The target is a Suppressor of forked domain-containing protein from Xenopus laevis, and the sequence used here may be just one domain of it.

Target sequence: MLADVDVISKFAQLEFQLGDTERAKALFESTLSSYPKRTDLWSVYIDMMVKHGSQQEVRDIFERVIHLSLAAKKIKFFFKRYLKYEKKHGSTESVQAMKEKALQYVESQSSLAAT

The binder is a 74-residue minibinder built from three helices.

Starting design: SSAEVRRLVREVQGLLREWRRVVASGDMDVPRLGNVFIKREKALARIGSILSPRQFEATKAAIRAHAAREAAND

A model of the two together, with the target as the first chain:
Amino acid sequence: MLADVDVISKFAQLEFQLGDTERAKALFESTLSSYPKRTDLWSVYIDMMVKHGSQQEVRDIFERVIHLSLAAKKIKFFFKRYLKYEKKHGSTESVQAMKEKALQYVESQSSLAAT
Amino acid sequence: SSAEVRRLVREVQGLLREWRRVVASGDMDVPRLGNVFIKREKALARIGSILSPRQFEATKAAIRAHAAREAAND
Repeated sequence: MLADVDVISKFAQLEFQLGDTERAKALFESTLSSYPKRTDLWSVYIDMMVKHGSQQEVRDIFERVIHLSLAAKKIKFFFKRYLKYEKKHGSTESVQAMKEKALQYVESQSSLAAT
Repeated sequence: SSAEVRRLVREVQGLLREWRRVVASGDMDVPRLGNVFIKREKALARIGSILSPRQFEATKAAIRAHAAREAAND
């Protein structure tokens, strides 16, 4: 009975292509509510929003994913993507802010960090 | 031994100083920062393997305090 996440993703991608962005967003949001740590879904959602959405919508999704309790490798992957996005669409200030966020994350993973 | 721990502490202090200076320069040299972080964690792991858990926590606190004093003098 659990819907195949890959099928839901392809259906939402079709909805984006047909121009029904609000329905596609609702489907991603509903699916991610059930599967909040599916980083493959987050990646597809980000890809579609970069293509079809506003900059604010893309940033909101990035901010949500980088605050998930994910493995360090996956978090670093999303930081790299977010930095690339800001280099293309942001300002010198927003790129610097992203670098500082990434450094804060790395420091939080250090054994030297206070418990 | 005590001498090895002191040498490792000085290494960690130097790596923290290098990290701070690279970040302060605004140069996000990712390979360099990554290497500094790896070396620092290895040195800390080595210190932790020599010291008791209580001694290790005290040593980490002292390292943090020293780094804060150095940063304040920059």

The site lies at the target's C-terminal end, where a helix bearing Lys99, Leu103, Val106 and Glu107 runs into a tail that includes Ser110, Ser111, Leu112 and Ala114. Every structure and binding effect described here is predicted by computation, and none is measured. Each mutant is made from the best design so far, called the working design, and compared with it. Swaps are always in the binder, and the residues they contact belong to the target.

## Mutant 1: F37H

Phe37, on the binder's second helix, packs against the target's Val106 and Ser110. Replacing it with histidine is predicted to be deleterious, and the swap is dropped. The mutant cannot be placed reliably on the target, so its contacts are unknown. Histidine keeps a flat ring but is smaller and more polar, probably a poorer partner for valine.

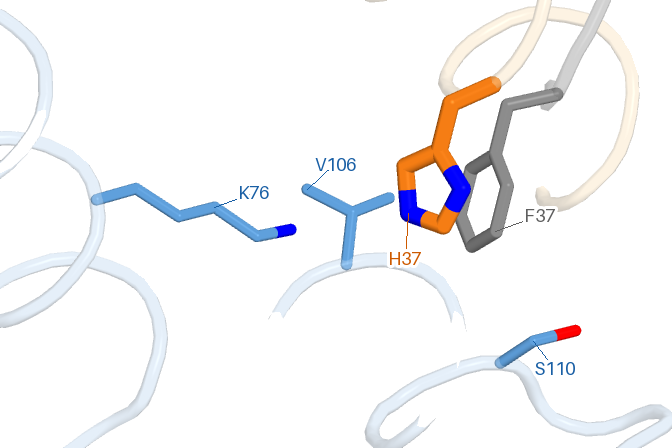
F37H beside Lys76, Val106 and Ser110, with the old side chain in gray, the new one in orange and target residues in blue. Throughout, dashed lines are the polar contacts of just the one model drawn; a bond that most other predictions lack is treated as absent in the text.

## Mutant 2: L33V/R40K/R64K

On helix 2, Leu33 grazes Leu103, while Arg40 forms a salt bridge with Glu107 and a hydrogen bond to Ser110. Arg64, on helix 3, hydrogen-bonds to the Leu112 backbone and lies against Leu112 and Ala114. Predicted affinity falls, and no dependable pose emerges. Lysine keeps arginine's charge but lacks its broad hydrogen-bonding group, which may matter, though the three swaps cannot be separated.

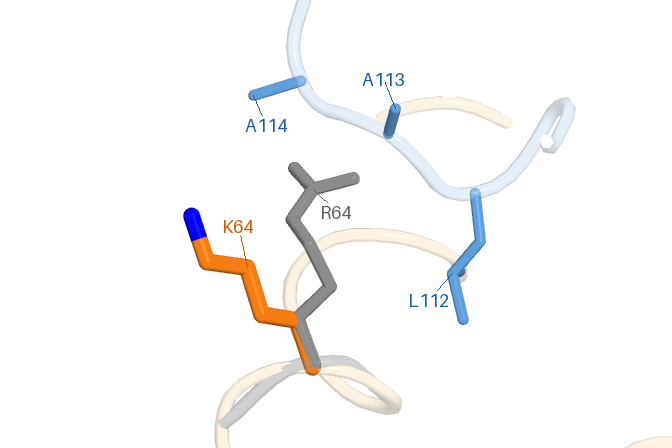
R64K near the target's Leu112, Ala113 and Ala114.

## Mutant 3: R40P

Proline alone now replaces Arg40, the binder's link to Glu107 and Ser110. The result is a predicted loss, with the binding geometry left uncertain. Proline can make neither of those polar contacts, and it has no backbone NH to sustain helix 2. Either shortcoming could be responsible.

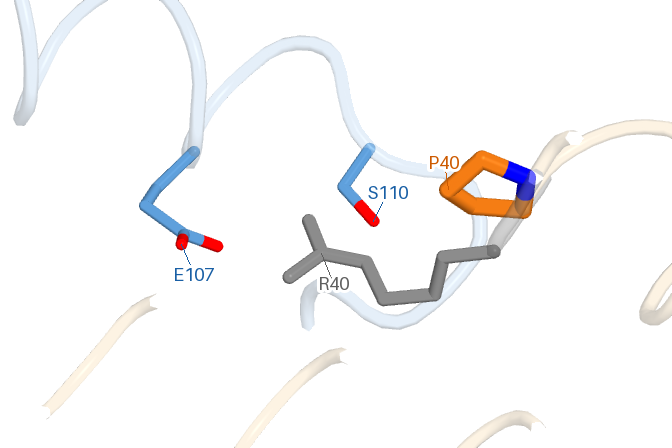
R40P with the target's Glu107 and Ser110.

## Mutant 4: F37H/T59V/H66Q

The histidine swap at Phe37, which covers Val106 and Ser110, is joined by changes to Thr59 and His66, helix 3 residues with no lasting hold on the target. The combination is predicted to be deleterious and yields no trustworthy complex. F37H gives a predicted loss by itself, so this says little about its companions, except that they do not rescue it.

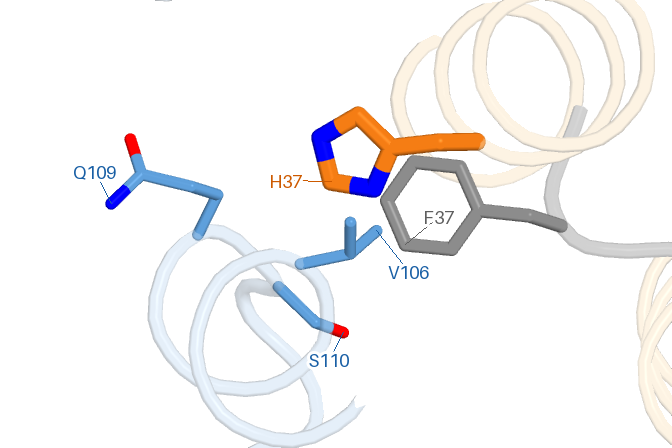
F37H next to the target's Val106, Gln109 and Ser110.

## Mutant 5: P31E

Pro31 sits near the start of helix 2 and has no regular partner on the target. Glutamate here is predicted to be neutral, so the starting sequence remains the working design. Glu31 does form a salt bridge with the target's Lys80. An exposed ion pair often earns little more than it costs to pull the charges from water, which may explain the lack of change.

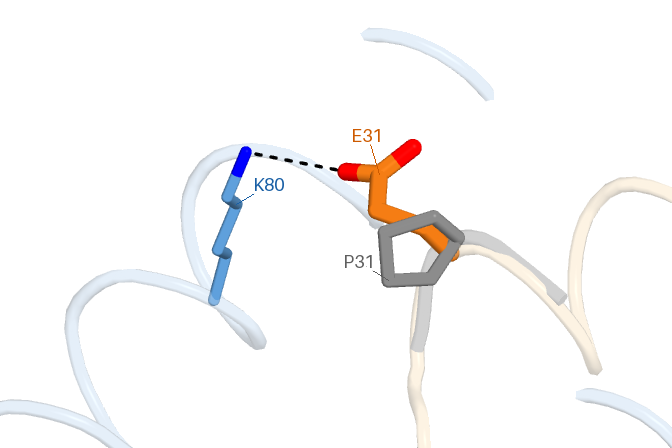
P31E and the target's Lys80.

## Mutant 6: E41K/L44V/R64E

All three of these binder residues meet the tail. Glu41 hydrogen-bonds to Ser110 and Ser111, including the latter's backbone, Leu44 rests on Leu112, and Arg64 holds the Leu112 backbone. Predicted affinity drops, and the binder finds no settled position. The two charge reversals exchange hydrogen-bond acceptors and donors, a likely mismatch with the tail, and the shorter valine may add to the problem.

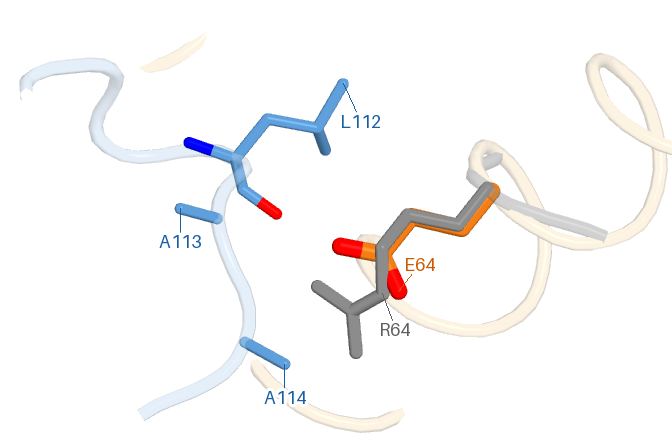
R64E alongside the target's Leu112, Ala113 and Ala114.

## Mutant 7: E41L/L44M/R64L

The same tail-binding trio is made entirely hydrophobic, replacing Glu41 at the serines and Leu44 and Arg64 at Leu112. This brings a predicted loss, without a credible pose to inspect. Leucine side chains cannot hydrogen-bond, so a plausible reading is that nonpolar surface does not substitute for polar contacts with the tail.

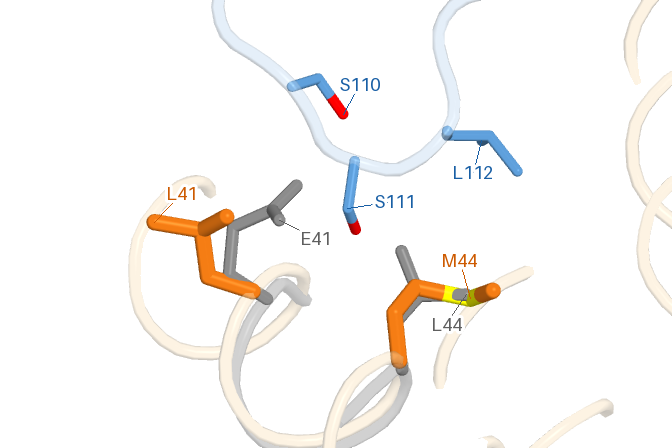
E41L and L44M near the target's Ser110, Ser111 and Leu112.

## Mutant 8: L16M/V23I/E41D

On helix 1, Leu16 contacts Leu112 and Val23 contacts Leu103. Both stay hydrophobic, while Glu41, the serines' partner, stays acidic. The set is predicted to be deleterious, and its placement is unresolved. Aspartate is one carbon shorter and may not reach the serines, but the reshaped hydrophobic side chains could equally be at fault.

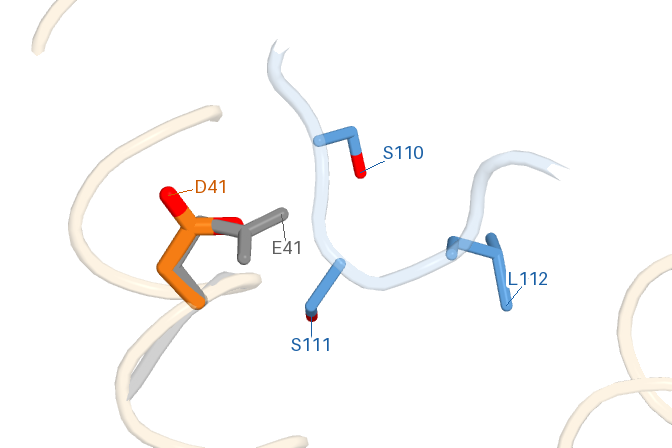
E41D with the target's Ser110, Ser111 and Leu112.

## Mutant 9: R40H

Histidine takes the place of Arg40, which pairs with Glu107 and bonds to Ser110. Predicted affinity falls, and the modelled complex is too uncertain to read. Histidine is shorter and mostly uncharged at neutral pH. It suits a helix better than proline does, so the two results together suggest that the starting interface relies on arginine's reach or charge.

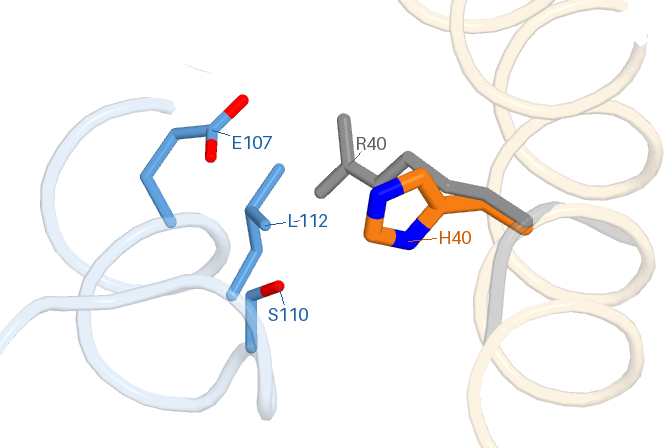
R40H among the target's Glu107, Ser110 and Leu112.

## Mutant 10: L16G/E41D/R64K

Leu16 and Arg64 both lie against Leu112, and Glu41 engages the serines just before it. Swapping all three produces a predicted loss and no clear binding mode. Glycine removes a packing side chain and tends to loosen helices, while the other swaps alter hydrogen-bond geometry. Any of these could weaken the modelled grip on the tail.

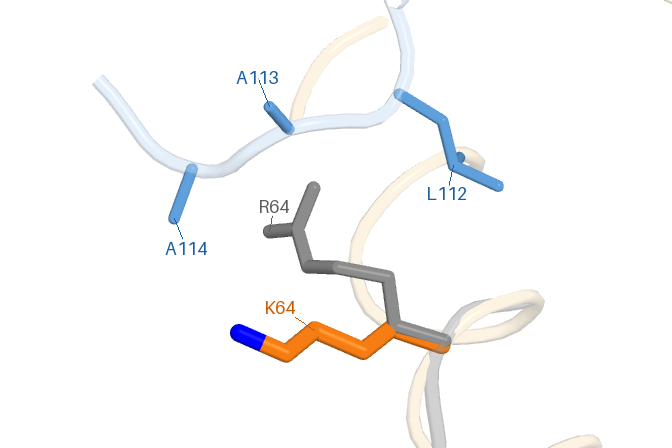
R64K beside the target's Leu112, Ala113 and Ala114.

## Mutant 11: M28D/E41S/K60S

Met28, in the loop after helix 1, leans on Lys99 and Leu103. Glu41 and helix 3's Lys60 both hydrogen-bond to the Ser111 backbone, and Lys60 also touches Leu112. The mutant is predicted to be deleterious, with no reliable docking arrangement. Serines are probably too short to replace those bonds, and aspartate would put a charge beside a leucine.

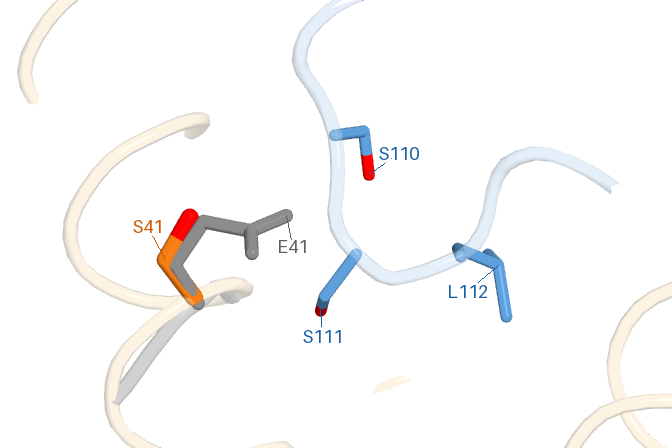
E41S near the target's Ser110, Ser111 and Leu112.

## Mutant 12: M28E

Only Met28 changes, exchanging its nonpolar contact with Lys99 and Leu103 for a similarly long but acidic side chain. Predicted affinity declines, and the pose is in doubt. Glutamate could in principle pair with Lys99, but the result suggests that this spot prefers a side chain that can lie against leucine and the carbon stem of lysine.

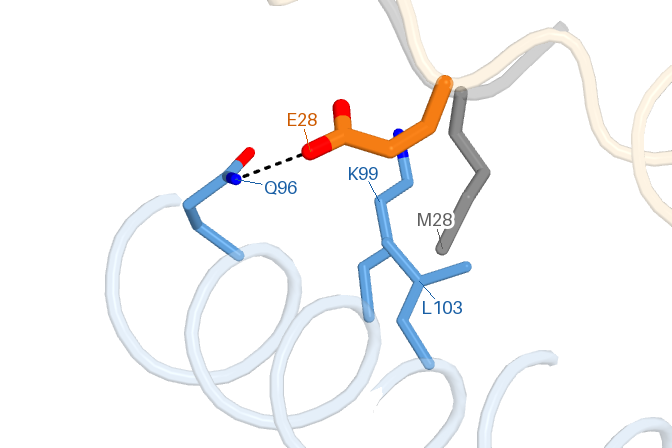
M28E with the target's Gln96, Lys99 and Leu103.

## Mutant 13: W19Y/M28F/R40I

Trp19, on helix 1, covers Leu103 and hydrogen-bonds to Glu107. It changes along with Met28, which touches Lys99 and Leu103, and Arg40, the partner of Glu107 and Ser110. A predicted loss follows, and the mutant has no convincing pose. Removing Arg40 may be enough to account for it, given the single swaps there, so the two new aromatic residues cannot be judged.

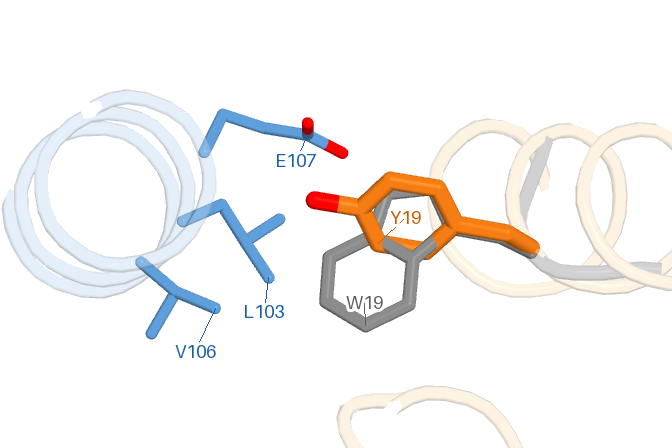
W19Y beside the target's Leu103, Val106 and Glu107.

## Mutant 14: V23A/L33Y/R64K

Val23 rests on Leu103, Leu33 only brushes it, and Arg64 binds the tail at Leu112 and Ala114. These swaps are predicted to be deleterious, leaving the contacts undetermined. Shrinking one neighbor of Leu103 while enlarging another may spoil the fit. R64K recurs among the predicted losses, but always in company, so its share is unknown.

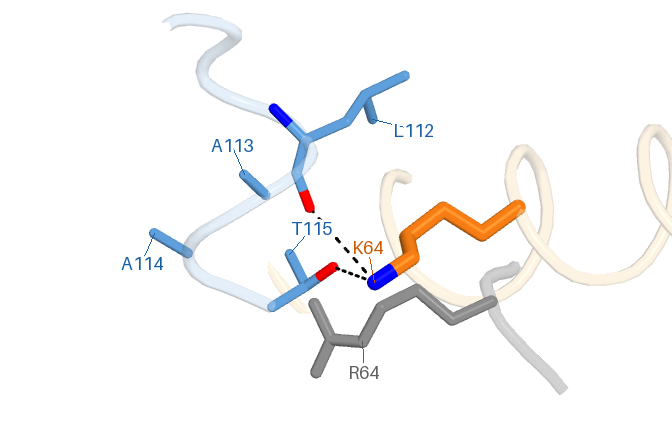
R64K along the target's Leu112, Ala113, Ala114 and Thr115.

## Mutant 15: L33I/R40Q/R64N

Leu33, at the edge of Leu103, becomes its branched isomer, and neutral amides replace the arginines that bind Glu107 and the Leu112 backbone. Predicted affinity falls, with no well-defined complex. Amides can still donate hydrogen bonds, but they are shorter and cannot form a salt bridge, consistent with a need for arginine at one or both positions in this design.

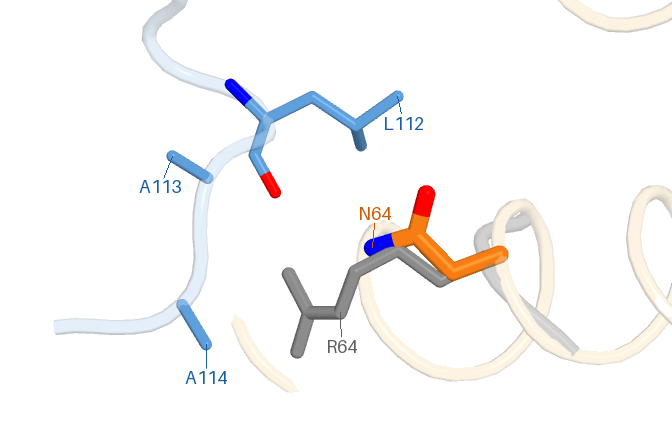
R64N near the target's Leu112, Ala113 and Ala114.

## Mutant 16: L16F/V23I/E41M

Larger hydrophobic residues replace Leu16, against Leu112, and Val23, against Leu103, while methionine replaces the serine-binding Glu41. The outcome is a predicted loss, and the binder's position is ambiguous. Methionine has roughly glutamate's length without its carboxylate, so lost hydrogen bonds are one possible cause. Crowding from the larger side chains is another.

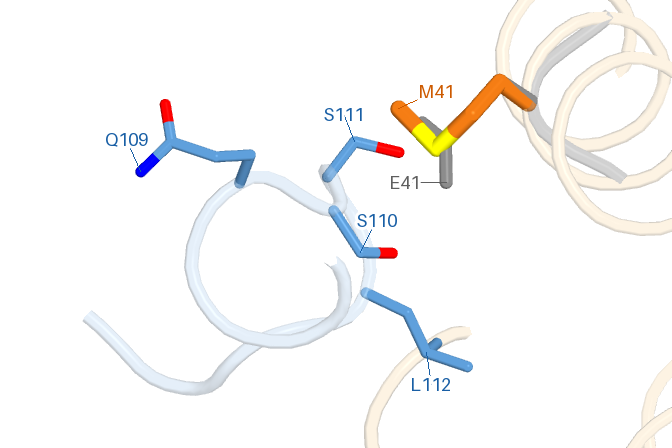
E41M with the target's Gln109, Ser110, Ser111 and Leu112.

## Mutant 17: G34L/N35D/T59V

Gly34 and Asn35 on helix 2, like Thr59 on helix 3, make no consistent contact with the target. Changing them gives a large predicted gain, and this mutant becomes the working design.

Leu34 packs against the target's Lys76, Phe79 and Tyr105, and Asp35 forms a salt bridge with Lys76. Val59 still has no regular partner. Elsewhere, the binder's Asp27 now pairs with Lys99, and its Val30 settles on Lys99 and Ala102. The contact from Val23 to Leu103 and the hydrogen bond from Glu41 to Ser110 are lost.

Leucine probably fills an aromatic-lined patch that glycine left bare, and it may also steady the helix, while aspartate complements the adjacent lysine. The interface thus spreads onto a neighboring target helix. No swap is tested alone, so the credit belongs to the set.

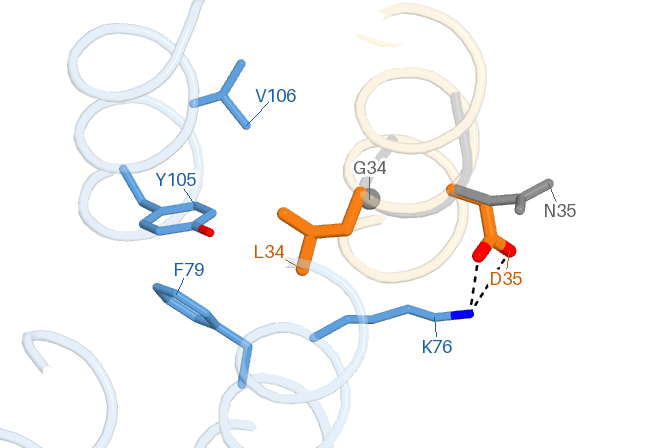
G34L and N35D with the target's Lys76, Phe79, Tyr105 and Val106.

## Mutant 18: W19H

In the working design, Trp19 packs against Leu103 and Val106. Histidine in its place is predicted to be beneficial, and the swap is kept.

His19 makes only glancing contact with those two residues. However, the binder's Val23 regains Leu103 and its Leu33 picks up Val106, while Met28 leaves Leu103 and Arg40 loses its hydrogen bond to Ser110. The smaller ring may let its neighbors settle closer to the target, though the contacts alone do not establish why predicted affinity rises.

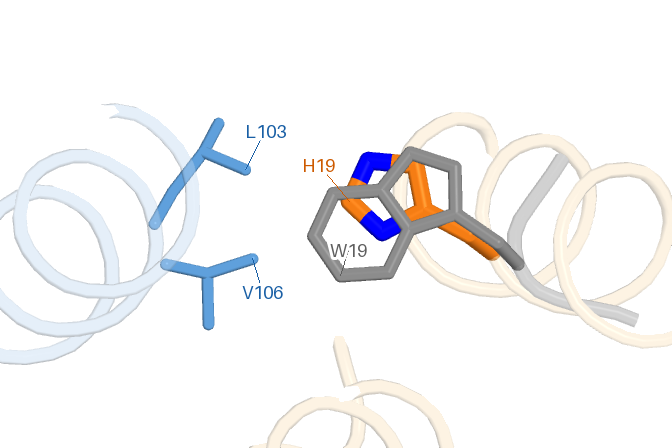
W19H beside the target's Leu103 and Val106.

## The final design

The best design overall carries W19H/G34L/N35D/T59V. It shows a large predicted gain over the start, and its interface is modelled with confidence.

Final design: SSAEVRRLVREVQGLLREHRRVVASGDMDVPRLLDVFIKREKALARIGSILSPRQFEAVKAAIRAHAAREAAND

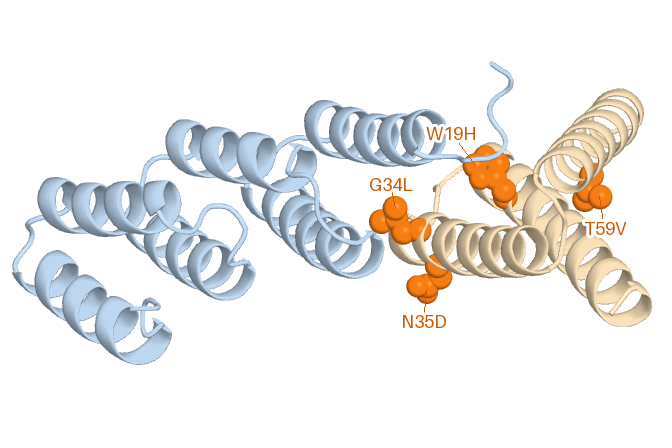
The whole final complex, with the target in pale blue, the binder in pale orange and the side chains that differ from the start as orange spheres.

## What the target wants

The predictions favor a hydrophobic face on binder helix 2 that spans both target helices. Leu34 sits on Lys76, Phe79 and Tyr105, and Phe37 on Tyr105, Val106 and Gln109. Val30 and Leu33 cover the area around Ala102, and Ile38 reaches Ala72, Lys73 and Lys76. Nearby, Val23 meets Leu103 and Met28 meets Lys99. Acidic residues suit the rim, with Asp35 facing Lys76 and Asp27 facing Lys99, although an added salt bridge to Lys80 is predicted to be neutral. With this broader interface in place, histidine is favored over tryptophan at position 19.

At the tail, the modelled binder surrounds Leu112 with Leu16, Leu44, Ile63 and the long side chains of Lys60 and Arg64, while Glu41 and Arg64 hydrogen-bond to the backbone. Every mutant that alters this group gives a predicted loss, though always through several swaps at once, so the predictions favor keeping it intact without showing which member matters most.

The clearest things to avoid, all judged in the starting design, are histidine at 37, glutamate at 28, and proline or histidine at 40. Arg40 is not among the steady contacts of the final design, so its importance there is less certain.